Tuning a minibinder against a DUF3316 domain-containing protein

The target is a DUF3316 domain-containing protein from Vibrionaceae, or possibly one domain of it: MLARCLLIASVSLSSLSSYATIDDSDLNDIKNSIEKSQDTMHYVRTVSGSIPVPMPKLNEDKPAYSYYEIVSYDIYNSQGGKRMIQAVITNHSGGGIALKPKQIKAYFSNNTYVEPTRIEQKGKFAQGETKSVTLYFGETDASIIGLLTRSY

The starting design is a minibinder of 74 residues: QREYEIDEIDLTFKGRPYTVVYAADRDFEKGEAFIVILLKDLVTKEAKLFEFYVPLSKLPPKEALIALFLEIIQ

Here is the predicted structure of the unmutated complex.
């Protein structure tokens, strides 16, 4: 029994290895079409959510009120000007909610506050859940200084 | 008409740890998908971002795409 289960596991692992090797013509077509579209996202720094970011004076620049807490975040840029943050966020409200672009803003070196153009988050936040999200801020010559939310 | 899929996966590839973000926005009217794959190397903290359109008829399974792109960045 155990020896047979080990052999089955070995065969399954070999099948996974063949997926890592690409000789399928459809996979080669995808590889060829995207090799010029990739971006290297350079890690800039990790920031603790407790480090203050200036709150904007204009109401239109302020994040919408929420129960989200920024725990920490990693800042990324590319030479093409892409700006991205991977953030660890805690939801302090009831569950069944998703982070919305107006609830979280990046502060930039040109003193602007920008909401994400795209948020990639797996599902909704449960009550008290902490998980990572990926925030995209488009392209700019300005640098990300920090990330902010706004508590009730 | 549209279907959005996203996953975040921690895995080890050839002994090196990665966090992978996979997103697929499928447009069944146009017959295409917009694919985002972010490969974050947890040792160096550098990342590779891939963003592209692909016909739905040629879209491989998620696991095969991730393996392909992990191999490409080696």
């Amino acid at each position: 029994m155990l020896a047979r289960c080990l052999l089955i596991a070995s065969v399954s692992l070999s099948s996974l290895s063949s997926y890592a090797t690409i000789d399928d013509s459809d996979l080669n077509d995808i590889k060829n079409s995207i090799e010029k579209s990739q971006d290297t996202m350079h890690y800039v720094r990790t920031v603790s959510g407790s480090i203050p970011v200036p709150m904007p004076k204009l109401n239109e620049d302020k994040p919408a009120y929420s129960y989200y807490e920024i725990v920490s975040y990693d800042i990324y840029n590319s030479q093409g000007g892409k700006r991205m943050i991977q953030a660890v966020i805690t939801n302090h409200s009831g569950g069944g909610i998703a982070l919305k672009p107006k609830q979280i803003k990046a502060y930039f070196s040109n003193n602007t506050y920008v909401e994400p153009t795209r948020i990639e988050q797996k599902g909704k936040f449960a009550q008290g859940e902490t998980k990572s999200v990926t925030l995209y801020f488009g392209e700019t010559d300005a640098s990300i200084i920090g990330l902010l939310t706004r508590s009730y | 008409q549209r279907e959005y899929e996203i996953d975040e996966i921690d895995l080890t590839f050839k002994g090196r740890p990665y966090t992978v973000v996979y997103a697929a926005d499928r447009d069944f009217e146009k017959g295409e998908a917009f694919i985002v794959i972010l490969l974050k190397d947890l040792v160096t903290k550098e990342a590779k971002l891939f963003e592209f359109y692909v016909p739905l008829s040629k879209l491989p399974p998620k696991e095969a795409l991730i393996a392909l792109f992990l191999e490409i960045i080696q």

The site has two parts. One is a sheet, where target residues M41, Y76, M84 and Y136 lie among charged side chains such as D74, K82, R118, E120 and K122. The binder's fourth strand pairs with the target backbone at D39 and M41, and its other strands add side-chain contacts. The second part is a target helix carrying I30, K31 and I34, which meets the binder's fourth strand, the following loop and the binder's own helix.

All structures and binding outcomes here are computed, not measured. Each variant is built on the best design so far, called the template, and is compared with it.

It would seem that D7W leaves predicted affinity for the target where it was. On the binder's first strand, D7 forms a salt bridge with target K122, whereas tryptophan finds no steady partner. Binder I6 now rests against K122, which may offset the lost charge pair. The starting design remains the template.

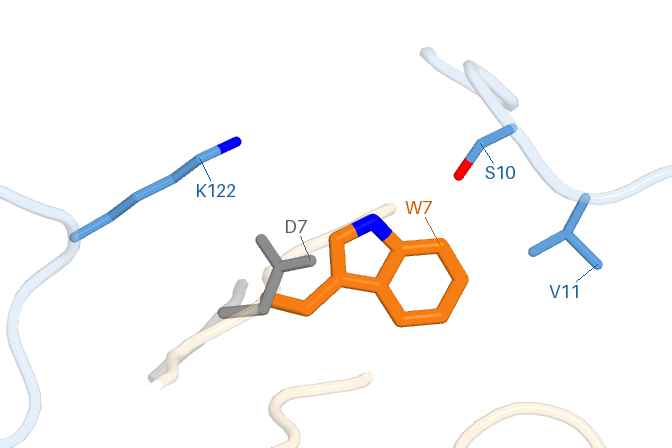
D7W beside target S10, V11 and K122, with the old side chain in gray, the new one in orange and target residues in blue. Each close-up shows one of several predicted models, with close polar atoms joined by dashes; only those that persist from model to model count as bonds in the text.

The predicted outcome of L49S with E51I is a large loss of binding. Both positions lie on the fourth strand. L49 pairs with the backbone of target D39 and lies against M41 and Y136, while E51 forms salt bridges with target K82 and R118. The variant cannot be placed reliably on the target. Removing a hydrophobic side chain and removing a paired charge could each be costly, and their effects cannot be separated here.

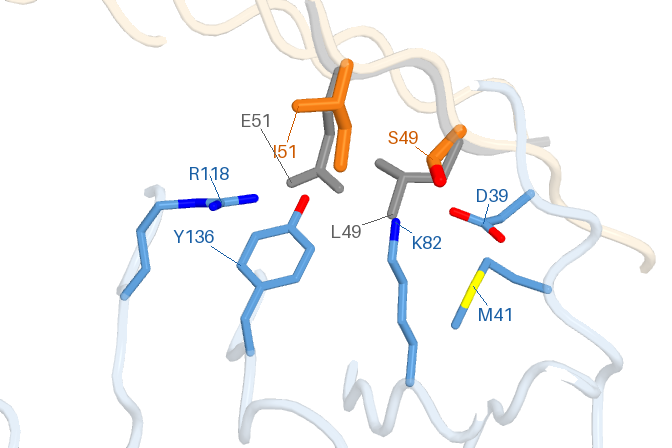
L49S and E51I overlaid on the template's pose, with target D39, M41, K82, R118 and Y136.

What is modeled next is E8H with V36Y, and the pair appears to impair binding severely. E8, on the first strand, hydrogen bonds to target S132, and V36, on the third, only grazes target R118, E120 and Y136. No dependable complex emerges. Tyrosine may be too large for the space around valine, though the histidine could also be responsible.

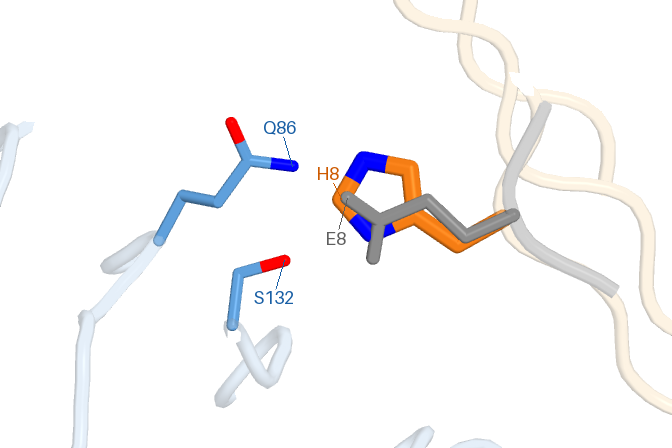
E8H superimposed on the template's pose, near target Q86 and S132.

K48S would seem to leave computed affinity unchanged. K48, on the fourth strand, lies against target T40 and hydrogen bonds to it, while the short serine just brushes target Q38 and D39. Binder I6 again picks up target K122. The lysine's contacts appear dispensable, but giving them up brings no advantage.

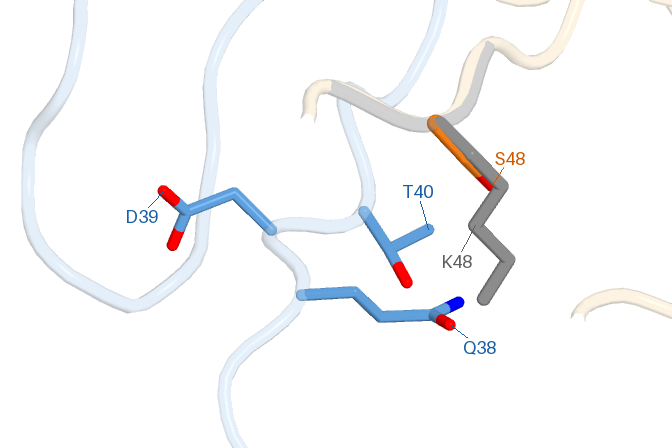
K48S with target Q38, D39 and T40.

The outcome of E51V is a predicted loss of binding. Glutamate here sits close to the like charge of target D39, but it also pairs with target K82 and R118. Valine can neither repel the one nor pair with the others, and the variant has no trustworthy pose. Since this mutation stands alone, it suggests that the salt bridges are worth more than the repulsion costs.

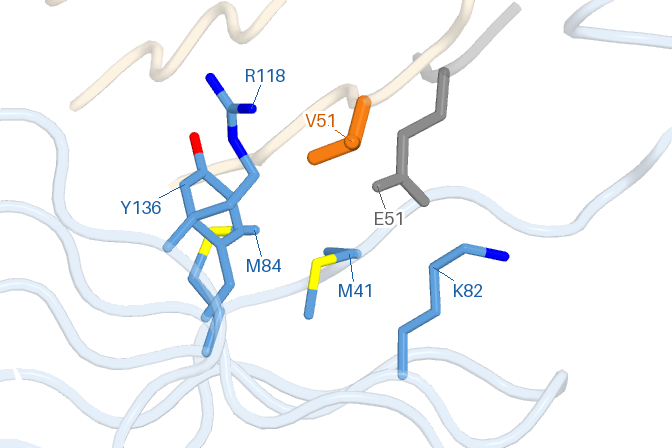
E51V among target M41, K82, M84, R118 and Y136.

Modeled together, E8Q and I72V appear to leave binding unaffected. Glutamine keeps the hydrogen bond to target S132, so that bond does not seem to need a charge. On the binder's helix, position 72 trades target K31 for I34. Nearby contacts shift too: binder L68 gains target I34, and binder F69 loses target I30. Neither mutation is kept.

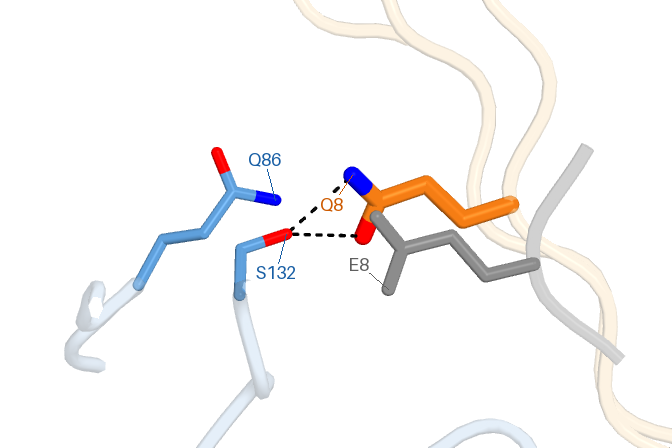
E8Q with target Q86 and S132.

It would seem that K58N with P60L leaves predicted affinity much lower. Both sit in the loop before the binder's helix, where K58 forms a salt bridge with target D29 and P60 nestles against target L27 and I30. The variant's placement is uncertain. Asparagine removes the charge and leucine frees a backbone that proline restrains, so either could unsettle the loop.

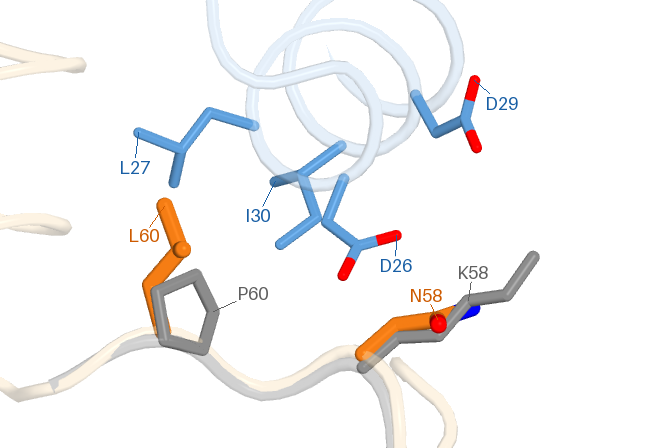
K58N and P60L laid over the template's pose, with target D26, L27, D29 and I30.

For F52M, the computed outcome is no real change in binding. F52, on the fourth strand, covers target I30 and I34, and methionine covers S33 and I34. The binder's helix adjusts, with L65 and F69 leaving target I30 while L68 and I72 meet I34. A flexible hydrophobic side chain can apparently stand in for the ring, though the template keeps phenylalanine.

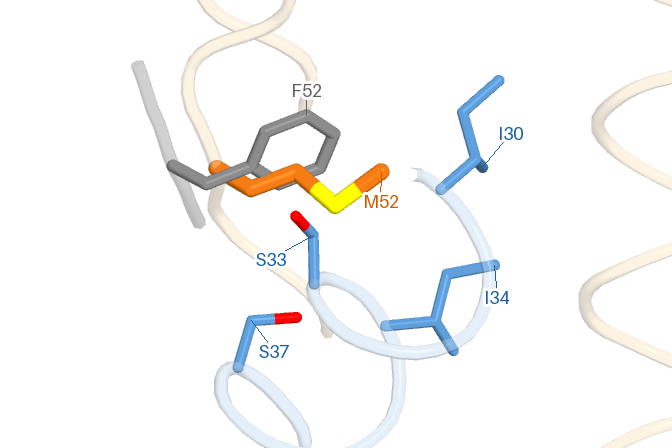
F52M against target I30, S33, I34 and S37.

What is modeled in this case is K48Y, and it appears to leave binding unaffected. Tyrosine still leans on target T40 but lacks the lysine's hydrogen bond. The bonds from binder E8 to target S132 and from binder K45 to target Y76 also disappear. With serine and tyrosine both tolerated, position 48 seems undemanding.

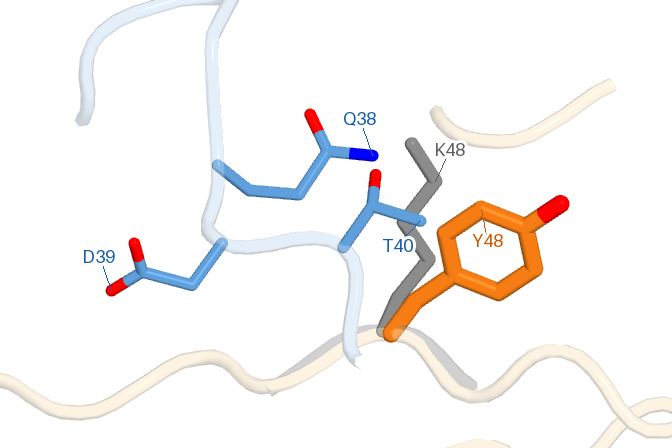
K48Y with target Q38, D39 and T40.

K40H with A47L would seem to lower the expected affinity. From the third strand, K40 forms a salt bridge with target D74 and hydrogen bonds to Y76 and Q86. A47, on the fourth, pairs with the backbone of target M41 and sits against Y76. The variant yields no convincing pose. Histidine may lack the reach and charge to engage target D74, or leucine may crowd the paired strands.

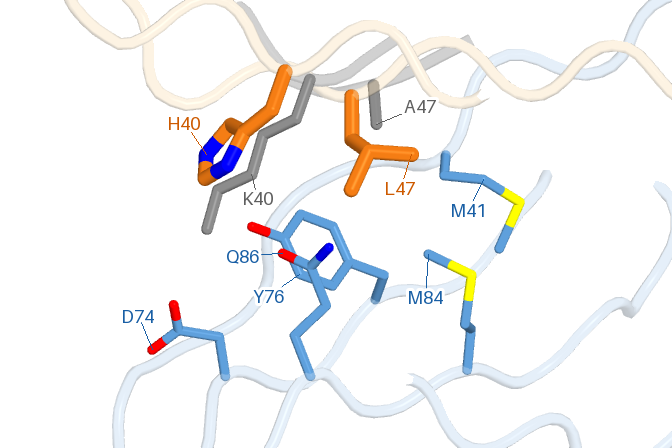
K40H and A47L with target M41, D74, Y76, M84 and Q86.

The predicted outcome of I6V is a large gain in binding. On the first strand, I6 lies against target E120 and Q121, and valine keeps both while adding K122. Valine has the same strand-friendly branching with one less carbon, so it may fit more closely. The added contact hardly explains the size of the gain, since isoleucine also reaches target K122 in the D7W and K48S variants. The I6V variant becomes the template.

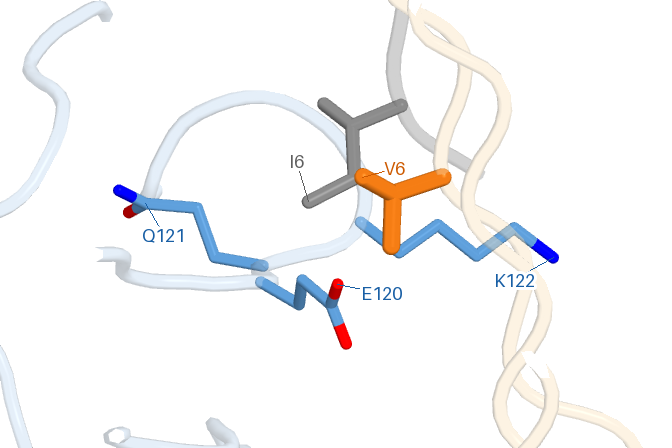
I6V against target E120, Q121 and K122.

Modeled on this template, A64Q appears to leave binding unaffected. A64, on the binder's helix, touches target Y19, whereas glutamine only skims target I22 and L27. The position seems to have room for a longer polar side chain without making much use of it, and the template stays as it is.

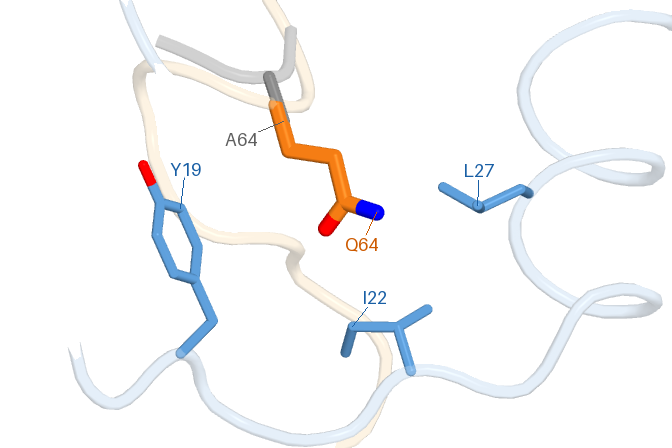
A64Q near target Y19, I22 and L27.

It would seem that K62M leaves predicted affinity where it was. Neither lysine nor methionine at this helix position has a lasting contact with the target. Elsewhere, binder A67 and L68 gain target V11 and L16, and binder L65 and F69 lose target I30, among other shifts that bring no net benefit.

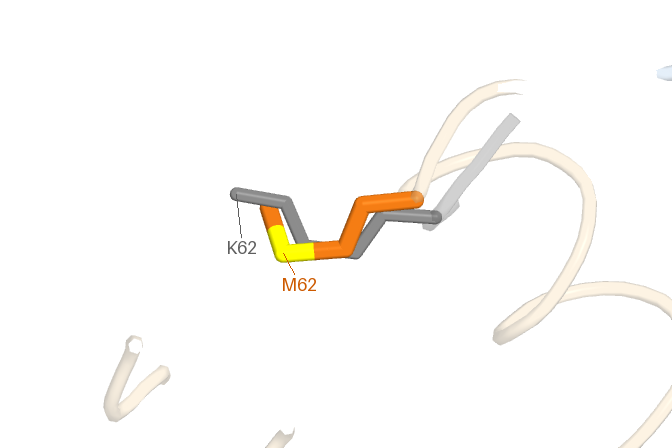
K62M, with no target residue near enough to be drawn.

The computed outcome of F50Q with A64V is no real change in binding. F50, on the fourth strand, rests on target I34 and Q38. Glutamine keeps those contacts and adds hydrogen bonds to their backbone and to target S37, while V64 has only a glancing contact with target L27. New hydrogen bonds need not help, perhaps because polar groups must shed water to form them. The bond from binder E8 to target S132 is also lost, and the pair is not kept.

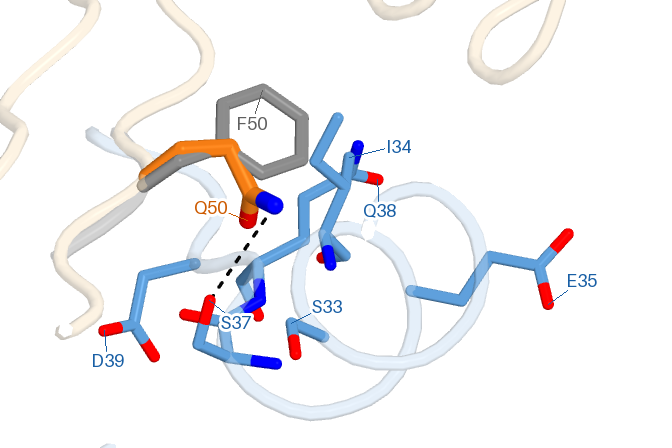
F50Q with target S33, I34, E35, S37, Q38 and D39.

When E71D is modeled, it appears to leave binding unaffected. This helix position has no steady target contact before or after. Shortening the side chain while keeping its charge presumably changes little that the target can sense.

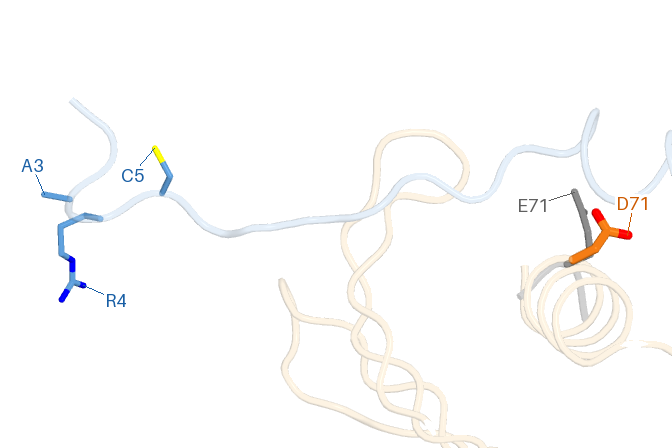
E71D with target A3, R4 and C5.

K45Y with L49Q would seem to leave predicted affinity far lower. On the fourth strand, K45 lies along target Y43 and makes a backbone hydrogen bond with Y76, and L49 covers target M41 and Y136. The variant has no reliable placement. Both variants that make position 49 polar fare very poorly, which suggests a need for a hydrophobic side chain there, but each carries another mutation that could share the blame.

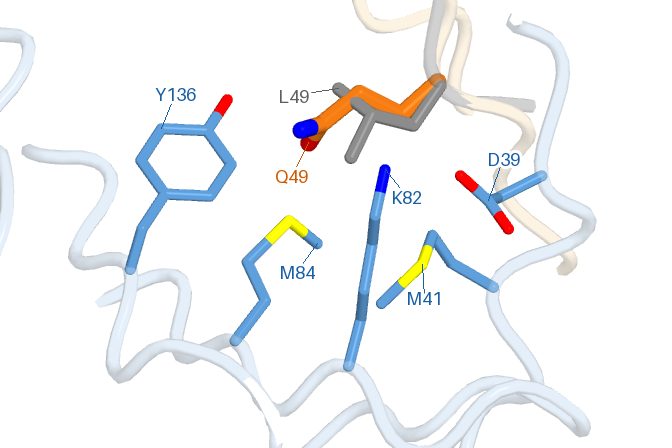
L49Q set onto the template's pose, with target D39, M41, K82, M84 and Y136.

The outcome of T19F is a predicted gain in binding. From the second strand, threonine scarcely reaches target Q86, whereas phenylalanine lies against it. Binder E8 also gains contact with target K122. The ring probably fills space that the smaller residue leaves open, offering a flat face to the glutamine side chain. T19F joins I6V in the template.

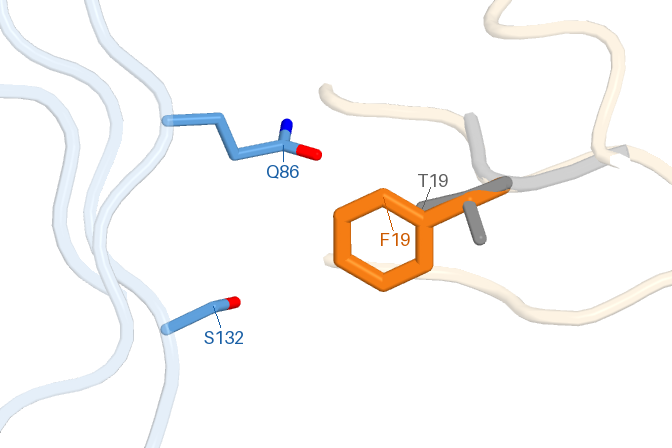
T19F with target Q86 and S132.

What is modeled here is A64Q with F69A, and the pair appears to enhance binding. Both lie on the binder's helix. A64 has no steady contact in this template, and glutamine just grazes target L27. F69 presses on target I30 and I34, while alanine hardly reaches I34. Meanwhile binder F52 gains target S33 and S37, binder A47 gains target Y76, and binder E51 is no longer close to the like charge of target D39. Removing the ring may let the fourth strand settle better. A64Q alone makes no real difference on an earlier template, which points toward F69A, but F69A is never tried alone. Both are carried forward.

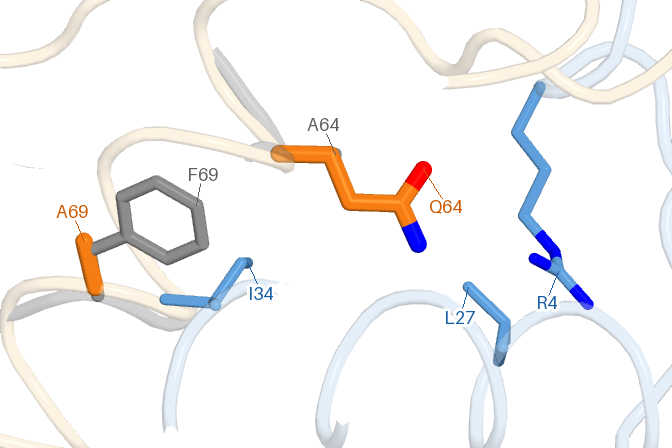
A64Q and F69A with target R4, L27 and I34, the old binder overlaid on the new pose.

The best design overall carries I6V, T19F, A64Q and F69A, and is predicted to bind far better than the start, with a confidently modeled interface: QREYEVDEIDLTFKGRPYFVVYAADRDFEKGEAFIVILLKDLVTKEAKLFEFYVPLSKLPPKEQLIALALEIIQ

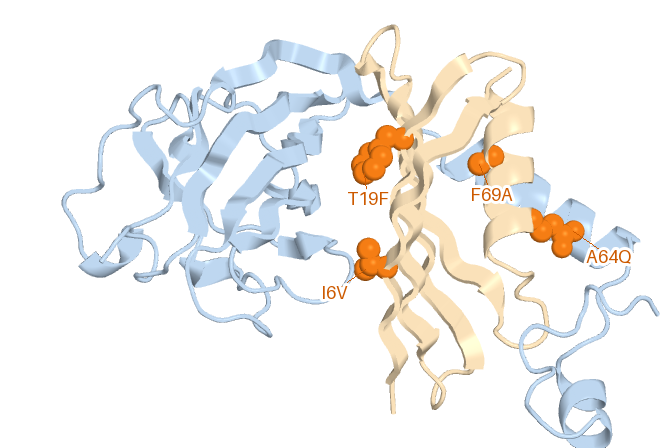
The final complex, with the target in pale blue, the binder in pale orange and side chains that differ from the start as orange spheres.

The predictions favor a binder whose fourth strand pairs with target D39 and M41 through positions 49 and 47, and which keeps an acidic side chain at 51 for target K82 and R118. They also favor a compact valine at 6 against target E120 to K122, and an aromatic ring at 19 against target Q86. With less certainty, because the evidence comes from paired mutations, they favor keeping the binder's hydrophobic L49, small A47 and V36, long and positive K40, and the loop residues K58 and P60.

Around target I30 and I34, the predictions allow more freedom. Binder position 50 accepts glutamine and 52 accepts methionine, and alanine at 69, together with glutamine at 64, is preferred to the bulky ring. Binder positions 7, 48, 62 and 71 tolerate the substitutions tried without benefit. The changes to avoid are removing the charge at 51 and, more tentatively, making 49 polar, adding bulk at 36 or 47, or replacing K40 or the loop's lysine and proline.